# Mutating a helical minibinder against a bacterial phospholipase

A phenylalanine on a helix, bordered by loops that mix isoleucines, glycines and charged residues, marks this site on a phospholipase from Pseudomonadota. The binder is an 84-residue miniprotein. All structures and binding changes here come from a model's prediction of each variant's interface, not from measurement.

Target sequence: MTSQDYFAKMHVLPEREGTAPRMTPANPQEQLEQFPEDWQLIVELATYAFSLANVVEKPTQIAPDGSRALHLTESVSANSEAFLIEREFAHIHNPPIGSMHATLPEPYRSLALKKGWVLRHPFAVRGIGPRAAVFIFAPRNQQELQWAKLLLEISHAWANGTIKEA

Starting binder: MSEKEKKLANFERTKKELKSTLKNLVEFLDEQMDDIIEAAKKSDKGEVSKETVKEKIKTLGSGYNYFPRYFKFRLREIERDFKR

A model of the two together, with the target as the first chain:
């Protein structure tokens, strides 16, 4: 899938319904409400995530214990901006939470922000961590799961070197 | 731009980025310490619990290990790019 294909998919991404979920006021950045209606949504998200090319599950280097981290085994991507740290480009928070931290390239990061699906990571905002780091809200239902998968897929495509940042 | 010029530009950009990151980190730590000091003053007045102050200190300390790793990671990346 190309950058143009992802750009088209981001234009059909709807605005996230309802109010933004309550978050912790500072680091660590955690979603406090609006969790998935069924834990199976988180299982499906993780199954999809770890099926992506060149992805292996390893202990997270930066998230709370128990989070499931996506590392790339080997990649031609030389751009450290596509990673949270080293080879970790994303991680999924444990049930019942199911939110993610990931890196997102432009223009997709800005589109996801505008439509209410992500927040920037506080370290990215302050310029003391990867500038592309975002928090992706947990999918509440089956319909929202497809959007969480899309955002994770874009993060992976950038980290894996399949697409470039615009 | 030649490959040699691109590598040198990458080193200069990385230098600028590391300097900016350190400046931002100093400002962040200054703000976090001010927040801790303010919370401690409120705790003396009974407006904030001592546990809240302890948690703020612990949170700042936990972040300390992240920043050295981030800088080492950035240096490893430019070393790898130089060797290519």
């Amino acid at each position: 899938m190309t950058s143009q294909d992802y750009f088209a998919k981001m234009h059909v991404l709807p605005e996230r319904e309802g109010t933004a979920p309550r978050m912790t006021p500072a680091n660590p950045q955690e979603q406090l409400e609006q969790f998935p209606e069924d834990w199976q949504l988180i299982v499906e998200l993780a199954t999809y995530a770890f099926s992506l090319a060149n992805v292996v599950e390893k202990p997270t280097q930066i998230a709370p214990d128990g989070s499931r981290a996506l590392h790339l085994t080997e990649s031609v991507s030389a751009n450290s901006e596509a990673f949270l740290i080293e080879r970790e480009f994303a991680h999924i928070h444990n049930p019942p939470i199911g939110s993610m931290h990931a890196t997102l390239p432009e223009p997709y990061r800005s589109l996801a922000l505008k439509k209410g699906w992500v927040l920037r990571h506080p370290f990215a905002v302050r310029g003391i961590g990867p500038r592309a780091a975002v928090f992706i809200f947990a999918p509440r239902n089956q319909q929202e799961l497809q959007w969480a998968k899309l955002l994770l897929e874009i993060s992976h495509a950038w980290a894996n070197g399949t697409i470039k940042e615009a | 731009m030649s490959e040699k010029e691109k590598k040198l530009a990458n080193f200069e950009r990385t230098k600028k980025e590391l300097k900016s990151t350190l400046k931002n980190l100093v400002e962040f730590l200054d703000e976090q310490m001010d927040d801790i000091i303010e919370a401690a003053k409120k705790s003396d007045k009974g407006e904030v619990s001592k546990e809240t102050v302890k948690e703020k200190i612990k949170t700042l300390g936990s972040g300390y290990n992240y920043f050295p790793r981030y800088f080492k990671f950035r240096l490893r990346e430019i070393e790898r790019d130089f060797k290519r």

Each step mutates the parent sequence, meaning the best design so far. Residues belong to the binder unless marked as the target's.

## Step 1: Gly63 to Asp, Tyr70 to Gln

Both positions lie on helix 2, with no reliable contacts because the starting binder cannot be placed confidently. The pair is computed to be favorable and becomes the parent sequence. Asp63 hydrogen-bonds to target Asn27 and rests on target Phe123, while Gln70 only grazes the target's 128–130 loop. Asp63 may supply an anchor, though its effect is not isolated.

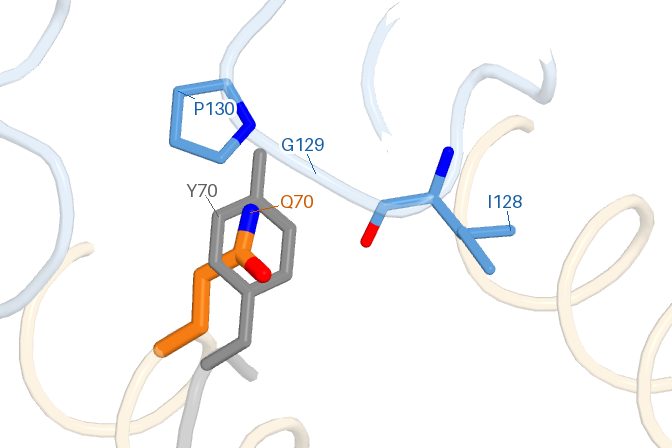
Tyr70 to Gln, with the old side chain gray, the new one orange, and target Ile128, Gly129 and Pro130 blue. Only one of the repeated predictions is pictured each time, with dashes for its possible hydrogen bonds; the text goes by what most predictions agree on, which may be fewer bonds.

## Step 2: Arg69 to Thr, Arg80 to Glu

On helix 2, Arg69 hydrogen-bonds to target Gln61, touches target Ile85 and forms a salt bridge with target Glu86. Arg80 sits near the like-charged target Arg87. The variant is computed to be unfavorable. Thr69 retains only packing and Glu80 has no steady partner, so the lost polar bonds probably outweigh any relief from repulsion.

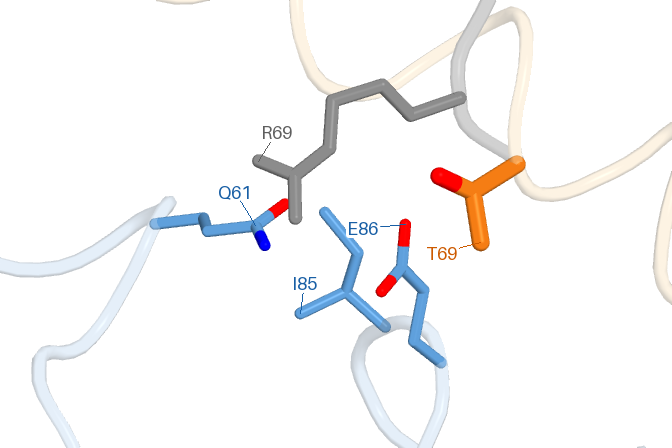
Arg69 to Thr beside target Gln61, Ile85 and Glu86.

## Step 3: Arg69 to Tyr, Arg76 to Ala

These arginines pair with target Glu86 and Glu74, respectively. Replacing them is computed to be unfavorable. Tyr69 hydrogen-bonds to target Glu86, but both salt bridges disappear, suggesting that this acidic region prefers some positive charge.

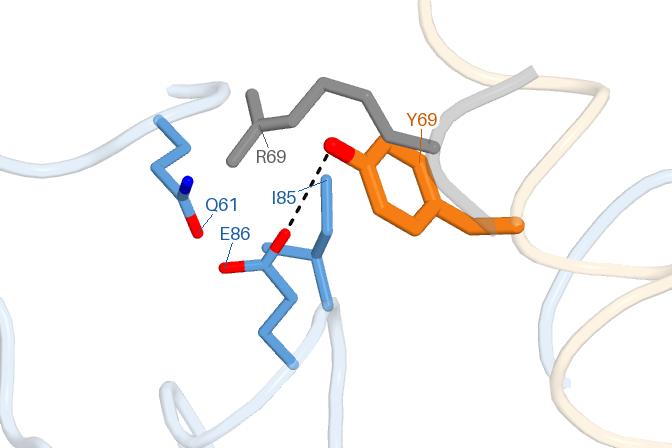
Arg69 to Tyr with target Gln61, Ile85 and Glu86.

## Step 4: Glu27 to Arg, Arg76 to Glu

Glu27, on helix 1, brushes target Arg126, and Arg76 pairs with target Glu74. The computed effect is neutral, so the parent sequence stays. Neither new residue holds a contact, while Glu77 gains hydrogen bonds to target Ser80. The lost bridge seems dispensable or compensated.

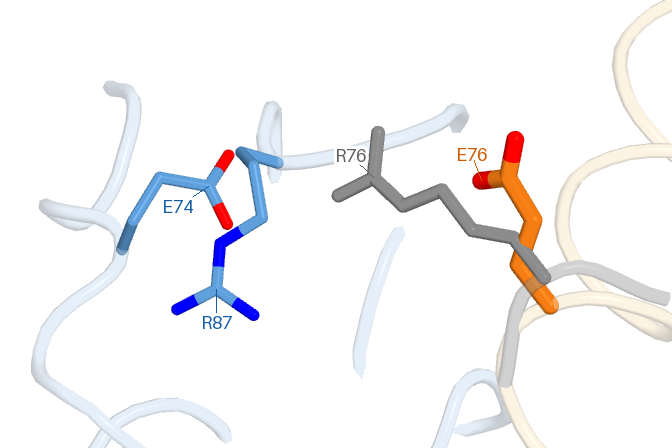
Arg76 to Glu with target Glu74 and Arg87.

## Step 5: Arg69 to Gln, Arg76 to Ala

The partners of target Glu86 and Glu74 change again, and the result is computed to be unfavorable. Gln69 touches only target Ile85, and Ala76 has no lasting contact. Since step 4 tolerates losing Arg76, position 69 is the likelier cause.

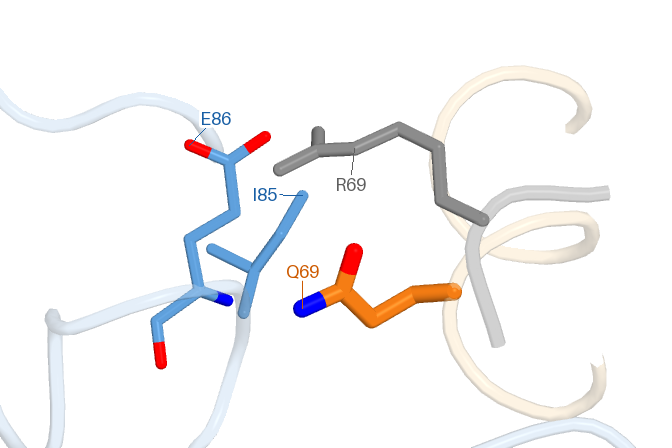
Arg69 to Gln near target Ile85 and Glu86, with the old binder overlaid on the new pose.

## Step 6: Thr59 to Ser, Asp63 to Leu, Phe73 to Ser

Along helix 2, Thr59 skims target Asn27 and Pro28, Asp63 meets target Asn27 and Phe123, and Phe73 leans on target Glu86. The trio is computed to be neutral and is not kept. Leu63 retains the packing without the hydrogen bond, and both serines make only glancing contact. A new bond from Gln70 to the target's Leu84 backbone may offset the losses.

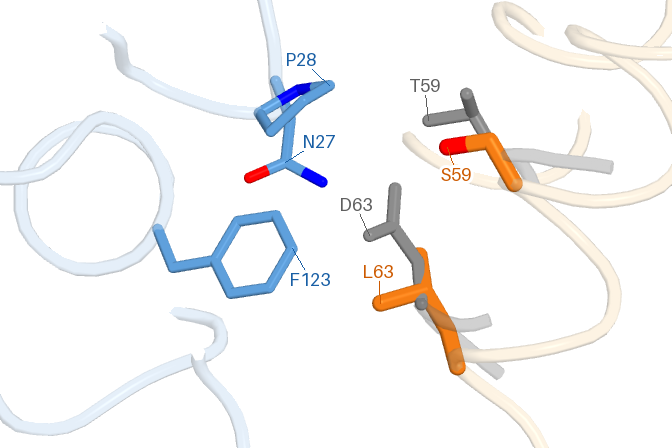
Asp63 to Leu and Thr59 to Ser near target Asn27, Pro28 and Phe123.

## Step 7: Asp63 to Glu, Tyr66 to Phe

Asp63 bonds to target Asn27. One turn along, Tyr66 nestles among target Ile62, Ile85 and Phe123 and hydrogen-bonds to the target's Leu84 backbone. Computed binding is essentially unchanged, and the parent sequence stands. Glu63 preserves its bond, while Phe66 trades the backbone bond for packing on target Pro130, suggesting that the ring matters more than the hydroxyl.

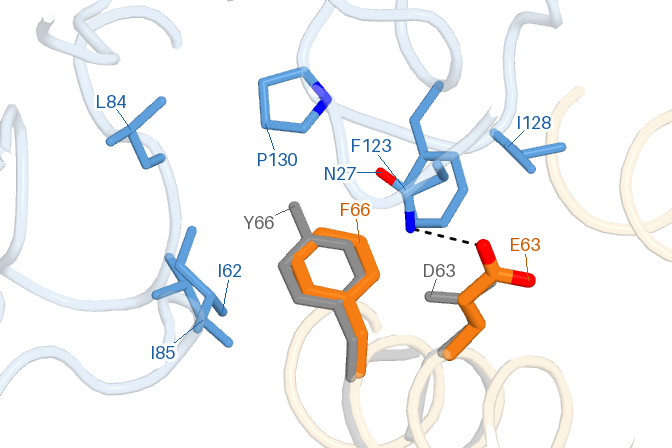
Tyr66 to Phe and Asp63 to Glu with target Asn27, Ile62, Leu84, Phe123 and Pro130.

## Step 8: Phe28 to Leu, Phe67 to Trp

Phe28 on helix 1 covers target Arg126 and Ile128, and Phe67 on helix 2 meets target Phe123 and Ile128. Together the mutations are computed to be unfavorable. Leu28 keeps both partners but Trp67 keeps neither, perhaps because the indole is too bulky.

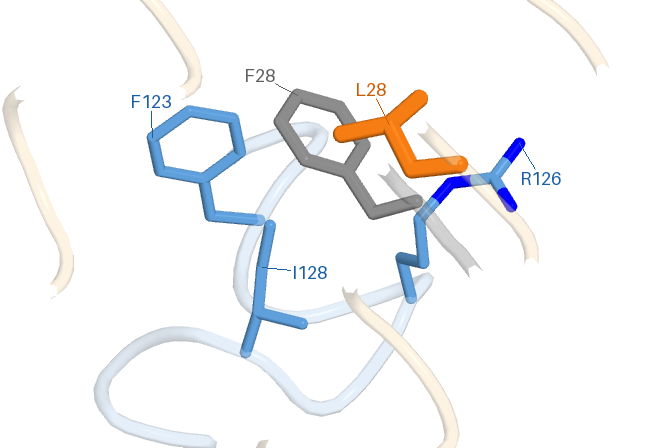
Phe28 to Leu beside target Phe123, Arg126 and Ile128.

## Step 9: Tyr66 to Glu, Phe67 to Leu

Both rings lie against target Phe123 and neighboring isoleucines. Their replacement is computed to be unfavorable. Leu67 holds the same partners, whereas Glu66 retains only target Phe123. A carboxylate probably suits this hydrophobic patch poorly.

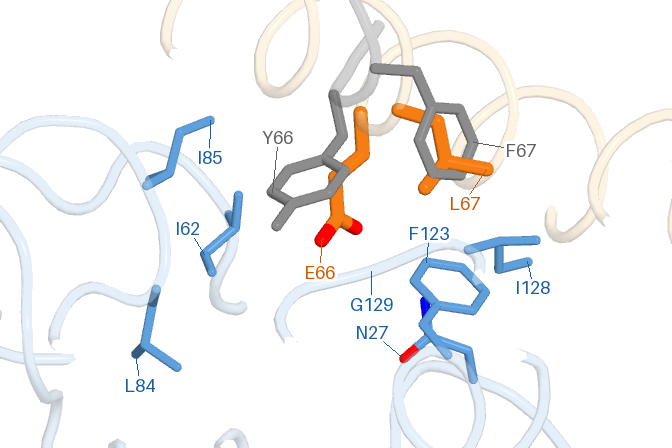
Tyr66 to Glu and Phe67 to Leu with target Ile62, Ile85, Phe123 and Ile128.

## Step 10: Arg69 to Lys, Gln70 to Tyr

Arg69 spans target Gln61, Ile85 and Glu86, while Gln70 hardly reaches the target's 128–130 loop. This pair, which restores the starting tyrosine, is computed to be favorable and is carried forward. Tyr70 lies on target Gly129 and Pro130, Lys69 bonds to the target's Gln61 backbone, and Arg76 takes over the bridge to target Glu86. Glycine and proline offer a good surface for a flat ring, which may explain the gain, although Lys69 could contribute.

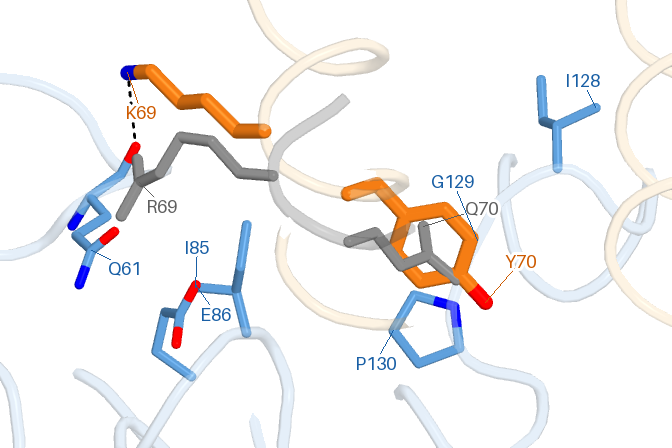
Arg69 to Lys and Gln70 to Tyr with target Gln61, Glu86, Gly129 and Pro130.

## Step 11: Phe28 to Ile, Phe73 to Met

Phe28 contacts target Arg126 and Ile128, and Phe73 now touches target Ile85 and Glu86. The outcome is computed to be strongly unfavorable. Ile28 keeps its partners, Met73 loses target Glu86, and Lys69 loses its backbone bond. Other bonds form, so the contacts do not explain a drop this large.

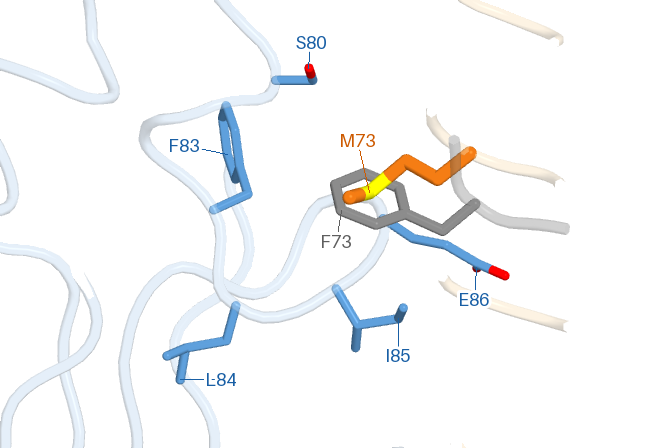
Phe73 to Met near target Phe83, Ile85 and Glu86.

## Step 12: Asn24 to Gln, Tyr66 to Glu, Arg76 to Lys

Asn24 on helix 1 bonds to the target's Gly127 backbone, Tyr66 rests on target Ile62 and Phe123, and Arg76 pairs with target Glu86. Changing all three is computed to be strongly unfavorable, and the binder can no longer be placed reliably. Glu66 is a plausible culprit given step 9, but is never tested alone.

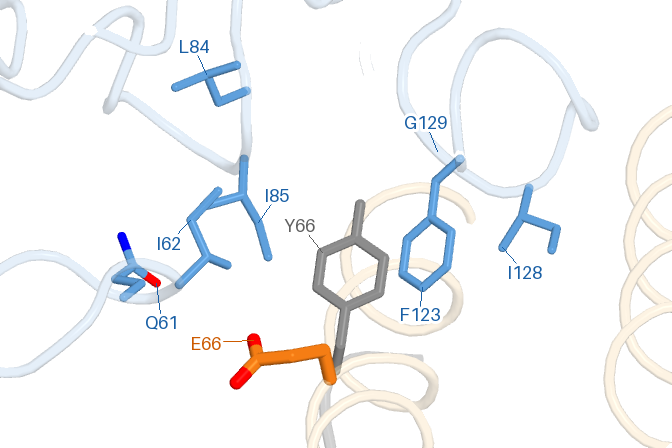
Tyr66 to Glu with target Ile62, Ile85 and Phe123.

## Step 13: Lys6 to Arg, Tyr66 to Phe, Phe73 to Ser

Lys6 on helix 1 has no stable target contact. Tyr66 touches target Ile62 and Phe123, and Phe73 touches target Ile85 and Glu86. Computed to be favorable, all three mutations enter the parent sequence. Arg6 stays off the interface, Phe66 adds target Gly129 and Pro130, and Ser73 keeps its neighbors while bonding to the target's Glu86 backbone. Phe66 and Ser73 each appear earlier in neutral variants, so any benefit may depend on context, such as Tyr70.

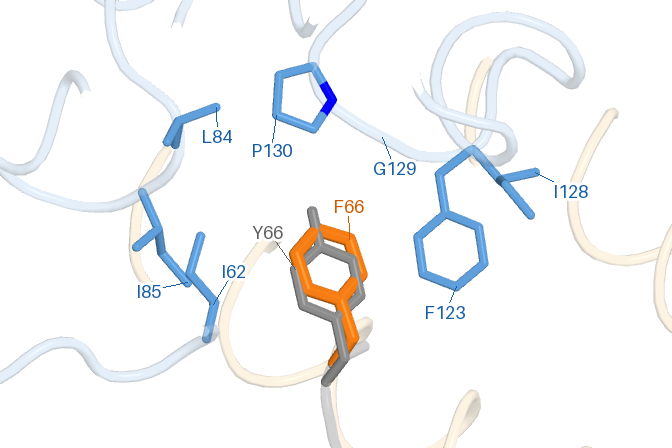
Tyr66 to Phe among target Ile62, Phe123, Gly129 and Pro130.

## Step 14: Thr21 to Ile, Phe28 to Asp, Arg76 to Lys

Thr21 on helix 1 touches target Ile128, Phe28 covers target Arg126 and Ile128, and Arg76 bridges to target Glu86. The net effect is computed to be neutral, and nothing is kept. Asp28 forms a salt bridge with target Arg126 and Ile21 adds target Gly129, possibly balancing the lost ring and Lys76's faint contact with target Glu86.

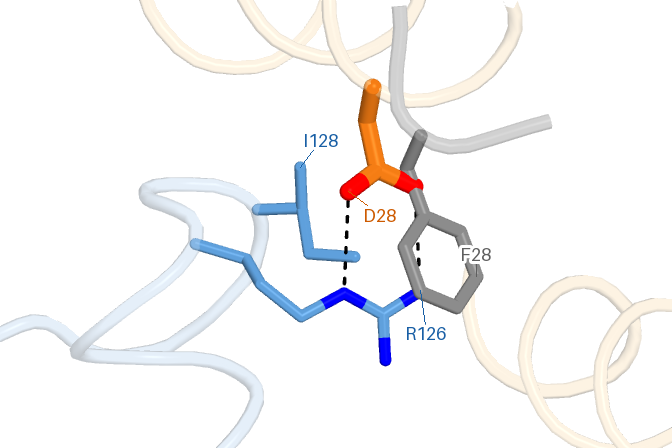
Phe28 to Asp beside target Arg126 and Ile128.

## Step 15: Phe28 to Met, Asp63 to Thr

Phe28 rests on target Arg126 and Ile128, and Asp63 engages target Asn27 and Phe123. This combination is computed to be unfavorable. Both replacements keep those contacts, but Thr21 and Leu25 lose target Ile128, so helix 1 may sit differently. With other contacts gained, the cause remains unclear.

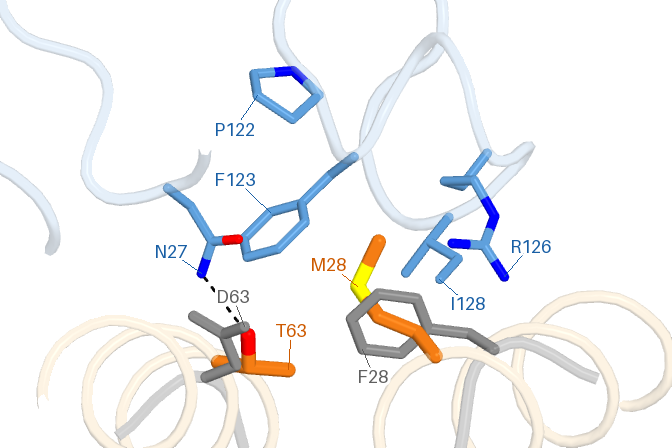
Phe28 to Met and Asp63 to Thr with target Asn27, Phe123, Arg126 and Ile128.

## Step 16: Glu31 to Trp, Arg80 to His

Glu31 on helix 1 pairs with target Arg126, and Arg80 now pairs with target Glu86. Swapping them is computed to be unfavorable. Trp31 merely lies against the arginine and His80 finds no steady partner, so the two missing salt bridges are the likely cost.

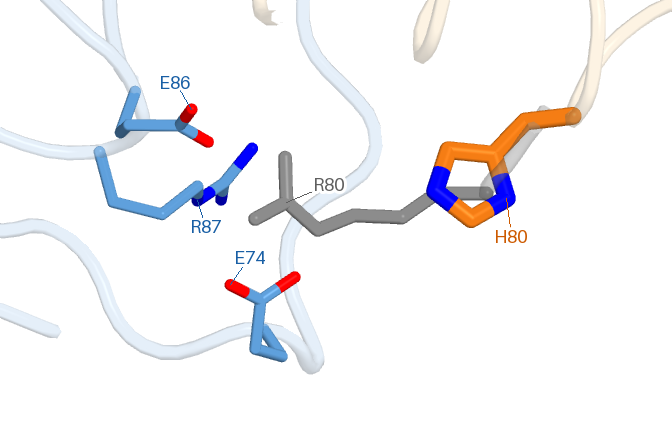
Arg80 to His near target Glu74, Glu86 and Arg87.

## Step 17: Phe28 to Asn, Arg76 to Glu, Arg84 to Gln

Phe28 covers target Arg126 and Ile128, Arg76 pairs with target Glu86, and the terminal Arg84 lies near target Arg87. The set is computed to be strongly unfavorable. Asn28 bonds to target Arg126 but gives up the packing, Gln84 is unengaged, and Glu76 faces target Glu86. That repulsion, not seen in step 4, probably compounds the lost packing.

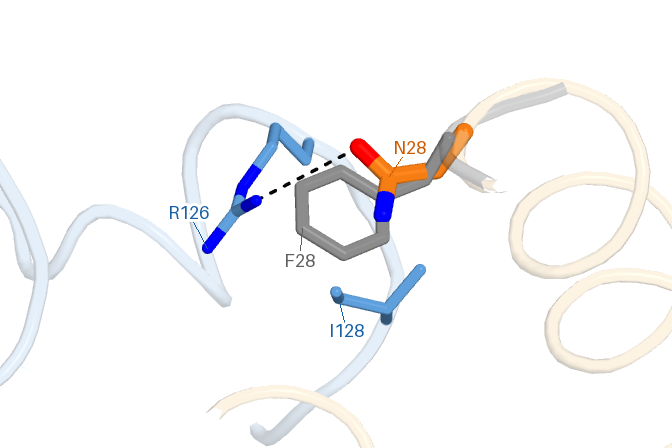
Phe28 to Asn beside target Arg126 and Ile128.

## What the target wants

The best design comes from step 13, and its confidently modelled interface is predicted to be far better than the start. Its net mutations are Lys6 to Arg, Gly63 to Asp, Tyr66 to Phe, Arg69 to Lys and Phe73 to Ser.

Final binder: MSEKERKLANFERTKKELKSTLKNLVEFLDEQMDDIIEAAKKSDKGEVSKETVKEKIKTLGSDYNFFPKYFKSRLREIERDFKR

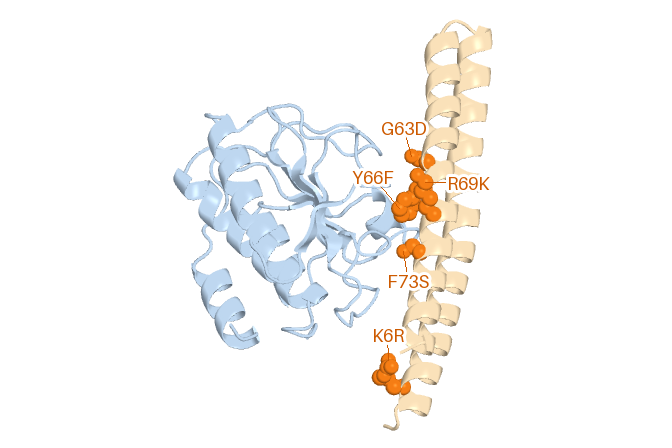
The final complex, with the target pale blue, the binder pale orange and side chains that differ from the start as orange spheres.

The predictions favor an aromatic center, with Phe28, Phe66, Phe67 and Tyr70 covering the target surface formed by Ile62, Phe123 and the 128–130 loop. Around it, they favor hydrogen bonds from Asn24, Lys69 and Ser73 to the target backbone. Position 63 takes Asp, though variants carrying Glu or Leu there fare similarly. At the rim, they favor complementary charges: Glu31 against target Arg126, Arg76 and Arg80 against target Glu86, and Glu77 against target Arg87.

They disfavor variants with Glu at 66, Trp at 67, an uncharged residue at 69, or an acid facing target Glu86. Every variant replacing Phe28 also falls behind, except the one in which Asp28 pairs with target Arg126. Because the mutations all come in groups, these single-position preferences remain inferences.